The target is arsenate reductase from Flavobacteriaceae.

Target sequence: MIVIYQHPKCKAAKKCVKILETDFKQNQEVTYEGLDVTEEDLKRIIKILDCKPIDLIKLGHTIWKTLLRFIDFSDDELIKVMLHYPLIIKSPIVINGNKAVIGRPPELIKHII

Starting binder: DEAEEEILEALFDRLLALLFAGAEEIYEEASRRGSPDEREVEEEIARLRRRFEKLFSELRAERRRARR

The predicted pose of the binder on its target:
């Protein structure tokens, strides 16, 4: 089962789905979730991605550029930041079992199928 | 000890909530004006950040003491 975490109307997520359907003929069911997730879910996502919390943050987002980047947050604190402001989280995040990628660019999903 | 850590975590969550509420208010007010004074907005954000950092530093110090 493939799970796609996304913000509403994410164009990159639509491109990920198209690649799965046409280029790789994926037979697995695809489920969609929002990025307003629980702390447990966010920690699980980070563990599967095998990344640092900072890797999930939209560094181009206004609130990051003008405010948050100037505050020295720890990894655990960055997780709390993302829980409080989910719009700062990169979209989409595509999970296939124990493999995951940030689908930007969408072609990266080829690494987890 | 565990109760103290739980209280400190709740305070951190509240501090973040206040930070984002303050930032949203600043950006919403700037948007309503339609006349962007970027320096004024940057100064308001900087004041908010400095207030947050002060309280945040105090909270971190309390958490370090609690973990001893």
């Amino acid at each position: 089962m493939i799970v796609i975490y996304q913000h509403p109307k994410c164009k990159a997520a639509k491109k990920c789905v198209k690649i799965l359907e046409t280029d790789f003929k994926q037979n697995q069911e695809v489920t969609y979730e929002g990025l307003d997730v629980t702390e447990e879910d966010l920690k699980r996502i980070i563990k599967i991605l095998d990344c640092k919390p900072i890797d999930l943050i939209k560094l181009g987002h206004t609130i990051w550029k003008t405010l948050l980047r100037f505050i020295d947050f720890s990894d655990d604190e960055l997780i709390k930041v993302m829980l409080h402001y989910p719009l700062i989280i990169k979209s989409p995040i595509v999970i296939n079992g124990n493999k995951a990628v940030i689908g930007r660019p969408p072609e990266l999903i080829k690494h987890i199928i | 000890d565990e109760a103290e850590e739980e209280i400190l975590e709740a305070l951190f969550d509240r501090l973040l909530a206040l930070l984002f509420a303050g930032a949203e208010e600043i950006y919403e007010e700037a948007s309503r004006r339609g006349s962007p004074d970027e320096r004024e907005v940057e100064e308001e954000i900087a004041r908010l950040r400095r207030r947050f950092e002060k309280l945040f530093s105090e909270l971190r110090a309390e958490r370090r003491r609690a973990r001893r």

Nothing here is measured in a lab: every structure and outcome is a computed prediction.

Q: Would Y27I make the binder better?

A: Probably not; it looks far worse, so the starting design remains the baseline. Tyr27, in the binder's first helix, rests against target Thr62 and hydrogen-bonds to Thr66. Isoleucine is shorter, has no hydroxyl and only grazes target Ile63. Losing the threonine contacts may be the cost in this setting.

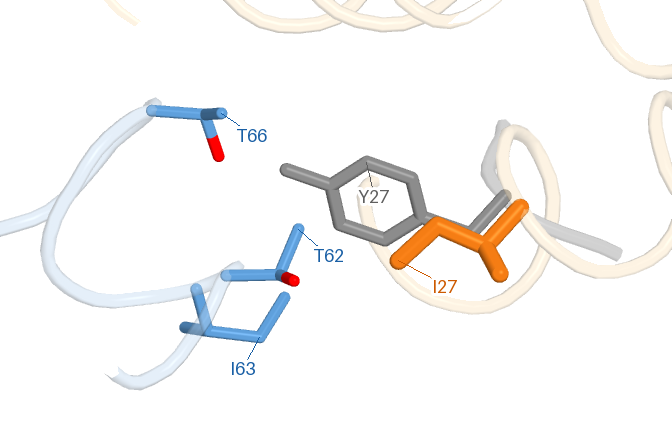
Y27I beside target Thr62, Ile63 and Thr66, with the old side chain gray, the new one orange and target residues blue. Here and below, any dashes link polar atoms that lie close in one sampled model; some don't hold up in repeat predictions, and the text doesn't count them.

Q: Does E53K damage binding to the target?

A: It doesn't; predicted binding improves, and this variant becomes the baseline. In the binder's second helix, Lys53 keeps glutamate's contact with target Ile71 and adds a hydrogen bond to the backbone of Phe70. Lysine can donate to a backbone carbonyl, as glutamate cannot, which may explain the gain. Binder Arg49 also bonds to the backbone of target Thr66, and binder Tyr27 reaches target Ile63.

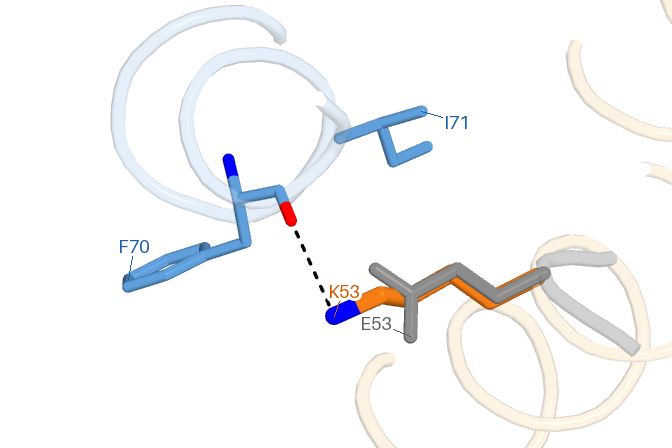
E53K with target Phe70 and Ile71.

Q: Suppose F20I/I45Y/R49I were introduced. What would happen to binding?

A: It would probably weaken greatly. Phe20, in the binder's first helix, nestles among target Ile63, Leu68, Val81, His84 and Tyr85; isoleucine keeps only Tyr85. In the second helix, Tyr45 gives up target Thr66 and just brushes Leu67, while Ile49 loses target Ile71 and the bond to Thr66. Packing thins at every changed position, so none can be singled out.

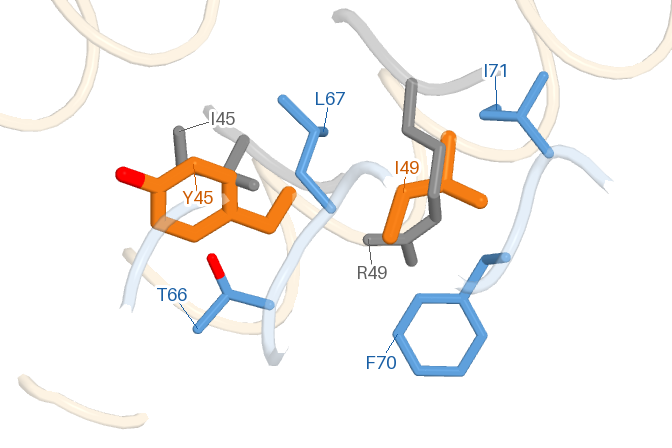
R49I and I45Y with target Thr66, Leu67, Phe70 and Ile71.

Q: Can you tell whether F20Q damages the interface?

A: Yes, binding likely suffers badly. The variant has no reliable modelled placement on the target. Glutamine puts a polar amide where the binder's phenyl ring filled a largely hydrophobic pocket, which suggests that the ring is an anchor.

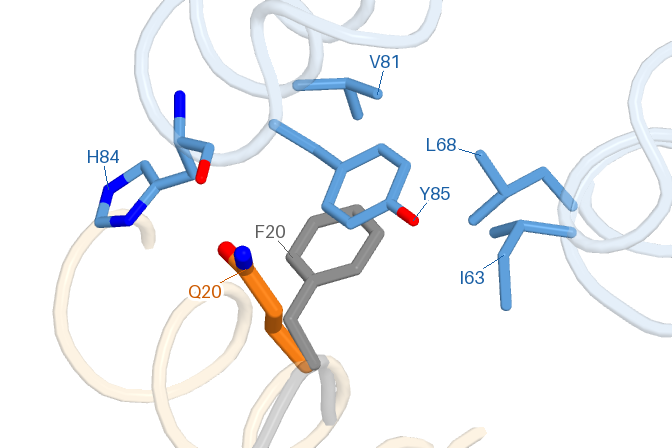
F20Q laid onto the earlier design's pose, with target Ile63, Leu68, Val81, His84 and Tyr85.

Q: Will the target be bound less tightly after A17R?

A: No, more tightly by prediction, and this is the new baseline. Ala17, in the binder's first helix, hardly reaches target His84, whereas the long arginine side chain lies against it. Binder Asp13 also settles against His84, while losing its salt bridge to target Lys80. Better coverage of the histidine plausibly outweighs that loss.

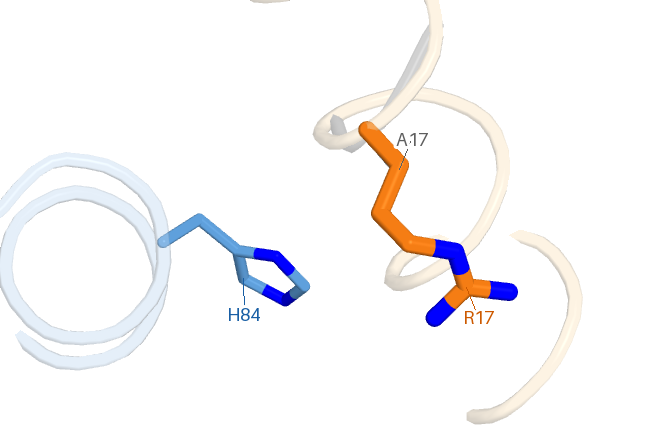
A17R with target His84.

Q: With Arg17 and Lys53 in place, would Y27I make the binder better?

A: Probably not; it again looks far worse. Binder Ile27 keeps tyrosine's contact with target Ile63, but loses Thr62 and the hydrogen bond to Thr66. The remaining hydrophobic contact seems insufficient in this baseline.

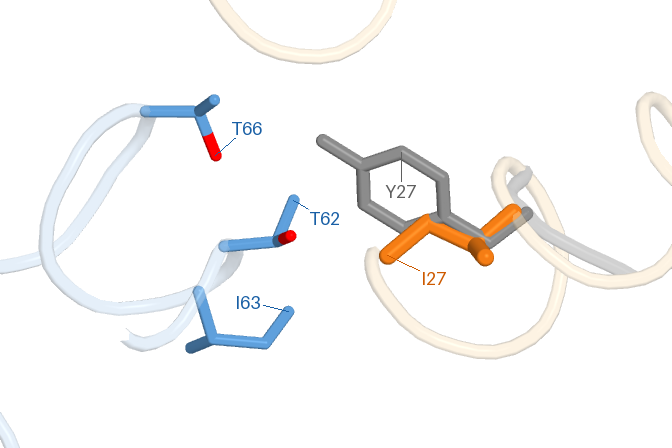
Y27I with target Thr62, Ile63 and Thr66.

Q: Does I45M damage binding?

A: It doesn't; predicted binding is stable, and the baseline is unchanged. Like isoleucine, the binder's methionine lies against target Thr66 and Leu67, so one nonpolar side chain apparently stands in for another. New contacts from binder Leu16 to target Phe73 and binder Leu48 to target Leu67 bring no clear gain.

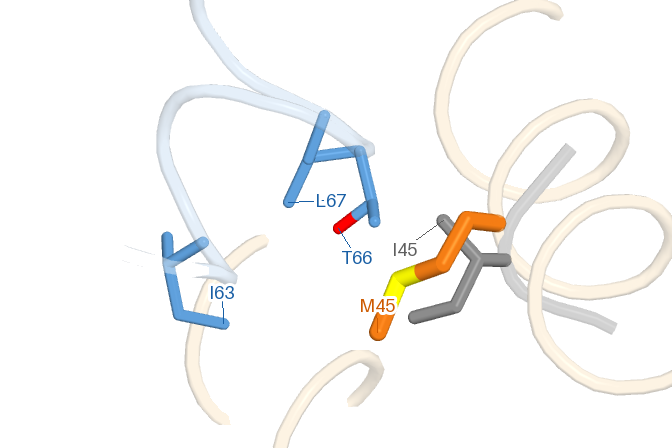
I45M with target Ile63, Thr66 and Leu67.

Q: Suppose D13K were introduced. What would happen to binding?

A: It would probably weaken. Asp13, in the binder's first helix, touches and hydrogen-bonds to target His84, whereas lysine finds no lasting partner. The reversed charge may also be unwelcome near target Lys80. Farther along the helix, Tyr27 loses target Ile63.

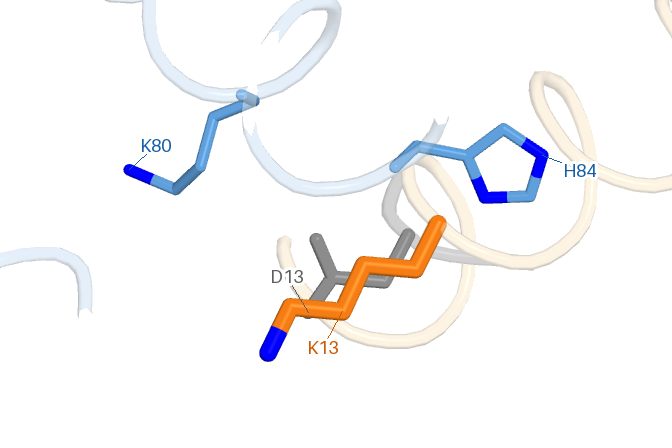
D13K with target Lys80 and His84.

Q: Can you tell whether Y27H damages the interface?

A: Yes, binding likely suffers. Histidine is aromatic and can hydrogen-bond, but it is shorter than tyrosine. Binder His27 loses target Thr62 and Thr66 and only skims Ile63, so reach may matter here. A salt bridge from binder Arg63 to target Glu77 also disappears.

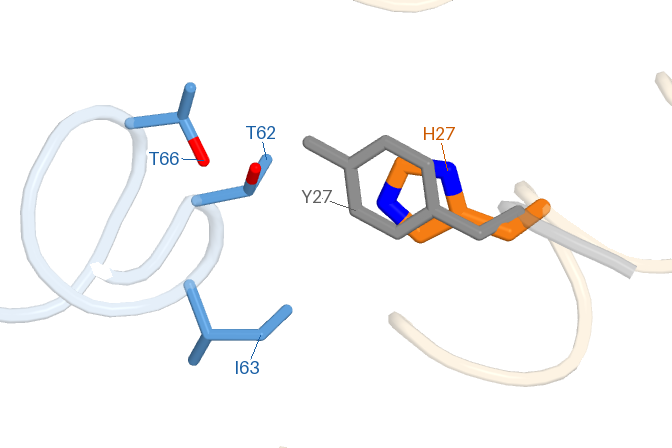
Y27H with target Thr62, Ile63 and Thr66.

Q: Will the target be bound less tightly after R49N?

A: Yes, far less tightly, by prediction. Binder Arg49 stretches across target Leu67, Phe70 and Ile71 and bonds to the backbone of Thr66. Asparagine bonds to the backbone of Leu67 instead and loses Ile71. Binder Asp13, Phe20 and Tyr27 also shed contacts, hinting that a short, polar side chain here unsettles the wider fit.

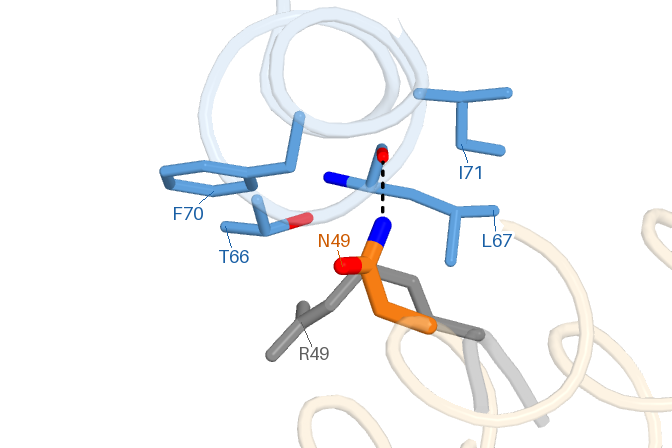
R49N with target Thr66, Leu67, Phe70 and Ile71.

Q: Would E9D/Y27I/I45M make the binder better?

A: Probably, yes, and all three substitutions enter the baseline. In this setting, neither glutamate nor aspartate at binder position 9 contacts the target consistently. Ile27 again keeps only target Ile63, and Met45 retains target Thr66 and Leu67. These contacts do not explain the gain. Since Y27I alone looks far worse and I45M alone neutral, the effect seems to depend on the combination.

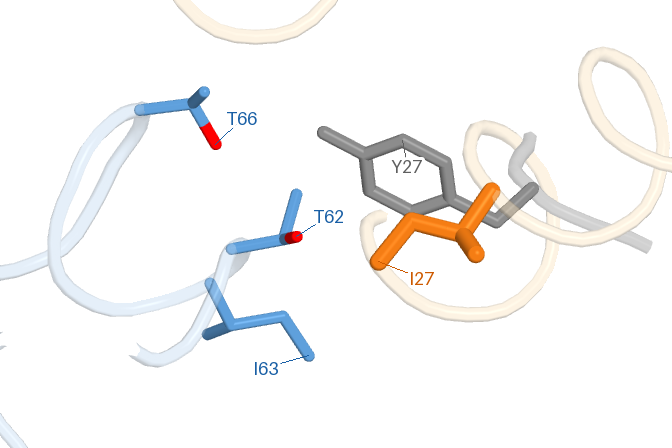
Y27I, from the combined variant, with target Thr62, Ile63 and Thr66.

Q: Does F20W/K53Y/F56Y damage binding?

A: It does; predicted binding suffers. The bulkier binder Trp20 keeps target Ile63 and Tyr85, adding a backbone hydrogen bond with the latter, but loses Leu68, Val81 and His84. Tyr53 trades the backbone bond to target Phe70 for one to Asp72. Tyr56, in the second helix, bonds to target Glu77, while binder Arg60 loses its links to Asp72 and Glu77. Poorer pocket filling or the loss of Arg60's contacts could be responsible.

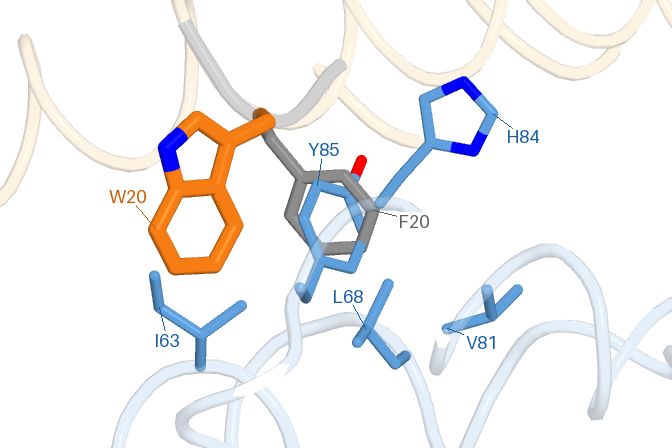
F20W with target Ile63, Leu68, Val81, His84 and Tyr85.

Q: Suppose V41F were introduced. What would happen to binding?

A: Probably little change at all, so the baseline stands. Val41, in the binder's second helix, makes no regular target contact, while phenylalanine reaches target Thr62 and Thr66. These partly polar residues at the edge of the site may offer a phenyl ring little reward.

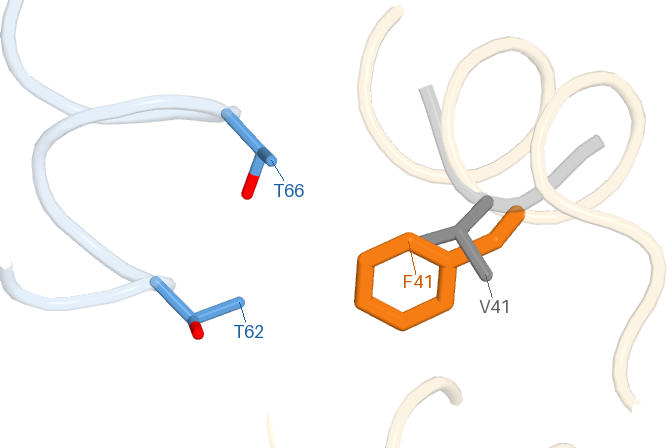
V41F with target Thr62 and Thr66.

Q: Can you tell whether F20P damages the interface?

A: Yes, binding likely suffers severely, and no dependable bound arrangement emerges. Proline removes the ring that fills the target's pocket and may also kink the binder's first helix, since it lacks the backbone hydrogen that helical bonding needs.

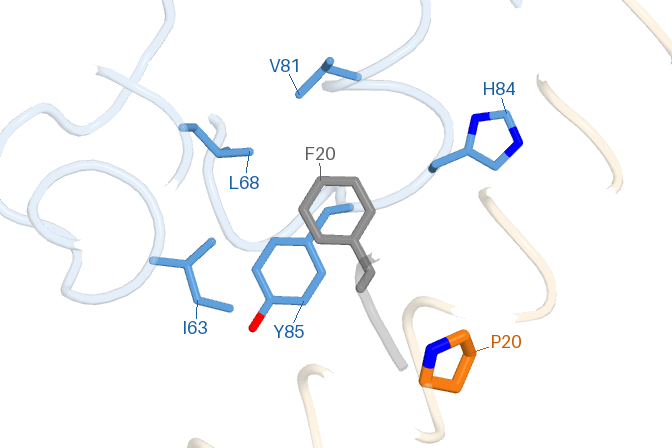
F20P laid onto the earlier design's pose, with target Ile63, Leu68, Val81, His84 and Tyr85.

Q: Will the target be bound less tightly after E24Q/F56I/R60Q?

A: No, about equally tightly in the prediction, and the baseline stays. Gln24, in the binder's first helix, preserves glutamate's hydrogen bond to target Tyr85. Gln60 keeps the backbone bond to target Asp72 and replaces the Glu77 salt bridge with a hydrogen bond. Ile56 holds only target Ile71, though binder Phe12 picks up target Phe73. Neutral polar groups appear adequate in this combination.

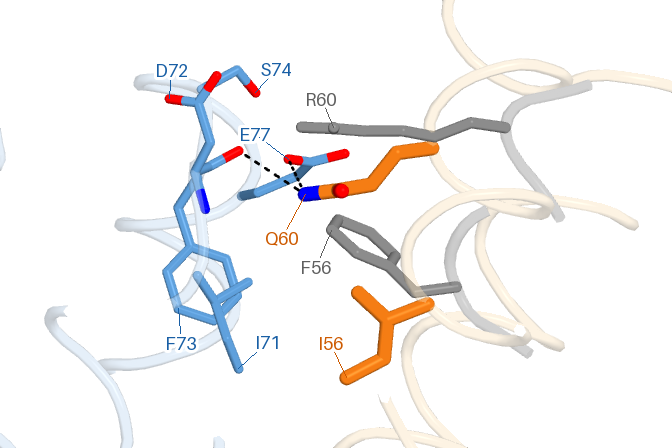
R60Q and F56I with target Ile71, Asp72, Phe73, Ser74 and Glu77.

Q: Would F12L/R49I/F56L make the binder better?

A: Probably not; it looks unchanged and is not carried forward. Leu12, in the binder's first helix, keeps target Lys80 but loses Glu77. Ile49 keeps target Leu67 and Phe70 but loses Ile71, and Leu56 scarcely reaches target Ile71 and Glu77. New contacts from binder Leu16 to target Phe73 and binder Ala23 to target Leu67 may compensate. Evidently position 49 can do without arginine in this setting.

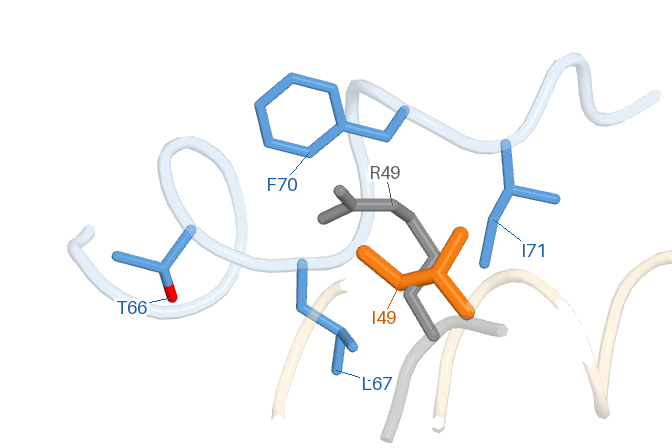
R49I with target Thr66, Leu67, Phe70 and Ile71.

Q: Does L16K/R17L/E42D damage binding?

A: It does; predicted binding falls sharply, leaving no trustworthy model of the complex. In the baseline, binder Leu16 sits against target Lys80, Val81 and His84, Arg17 covers His84, and Glu42 merely grazes target Thr66. Placing a positive charge in leucine's niche beside Lys80 is a plausible cause, but it is not tested alone.

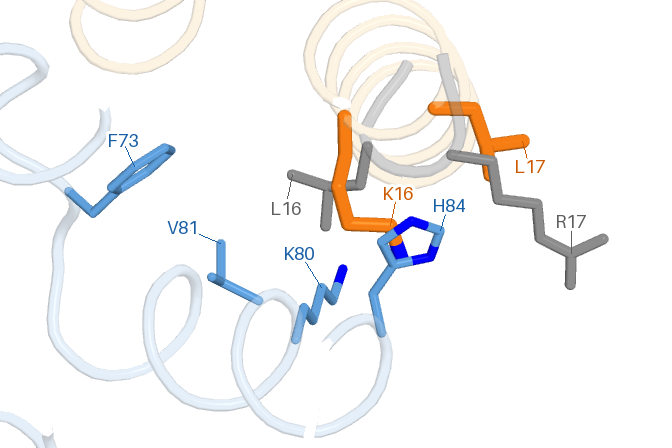
L16K and R17L with target Phe73, Lys80, Val81 and His84.

The best design overall is the E9D/Y27I/I45M variant, which also carries E53K and A17R. It is predicted to be far better than the start, with a confidently modelled interface.

Final binder: DEAEEEILDALFDRLLRLLFAGAEEIIEEASRRGSPDEREVEEEMARLRRRFKKLFSELRAERRRARR

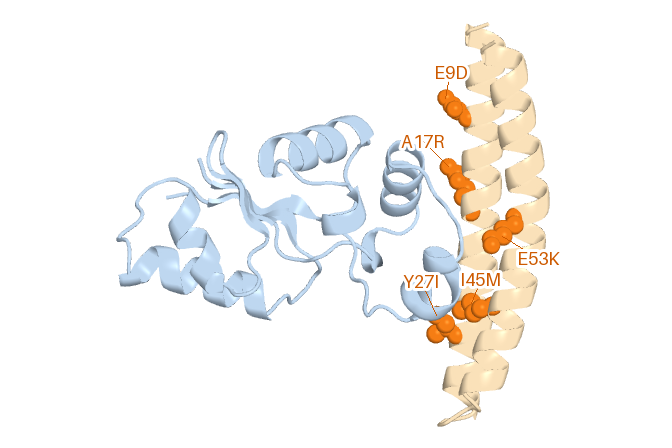
The final complex, with the target pale blue, the binder pale orange and side chains that differ from the start as orange spheres.

For this target, the predictions favor a hydrophobic core across two binder helices. Phe20 fills the pocket formed by target Ile63, Leu68, Val81, His84 and Tyr85, with binder Leu16 alongside. Binder Leu19, Met45 and Leu48 cover target Leu67, while binder Phe52 and Phe56 meet target Ile71 and Phe73.

Around that core, they favor binder Asp13 and Arg17 against target His84, Lys53 donating to the backbone of target Phe70, and a long or nonpolar side chain at position 49. Binder positions 12, 24, 41, 56 and 60 tolerate some change, mostly tested in combination.

They disfavor glutamine or proline at binder position 20, and every other variant that alters this phenylalanine also fares worse. Lysine at 13 and asparagine at 49 are best avoided, and lysine at 16 is suspect. Tyr27 looks costly to replace on its own: isoleucine is favored there only together with E9D and I45M.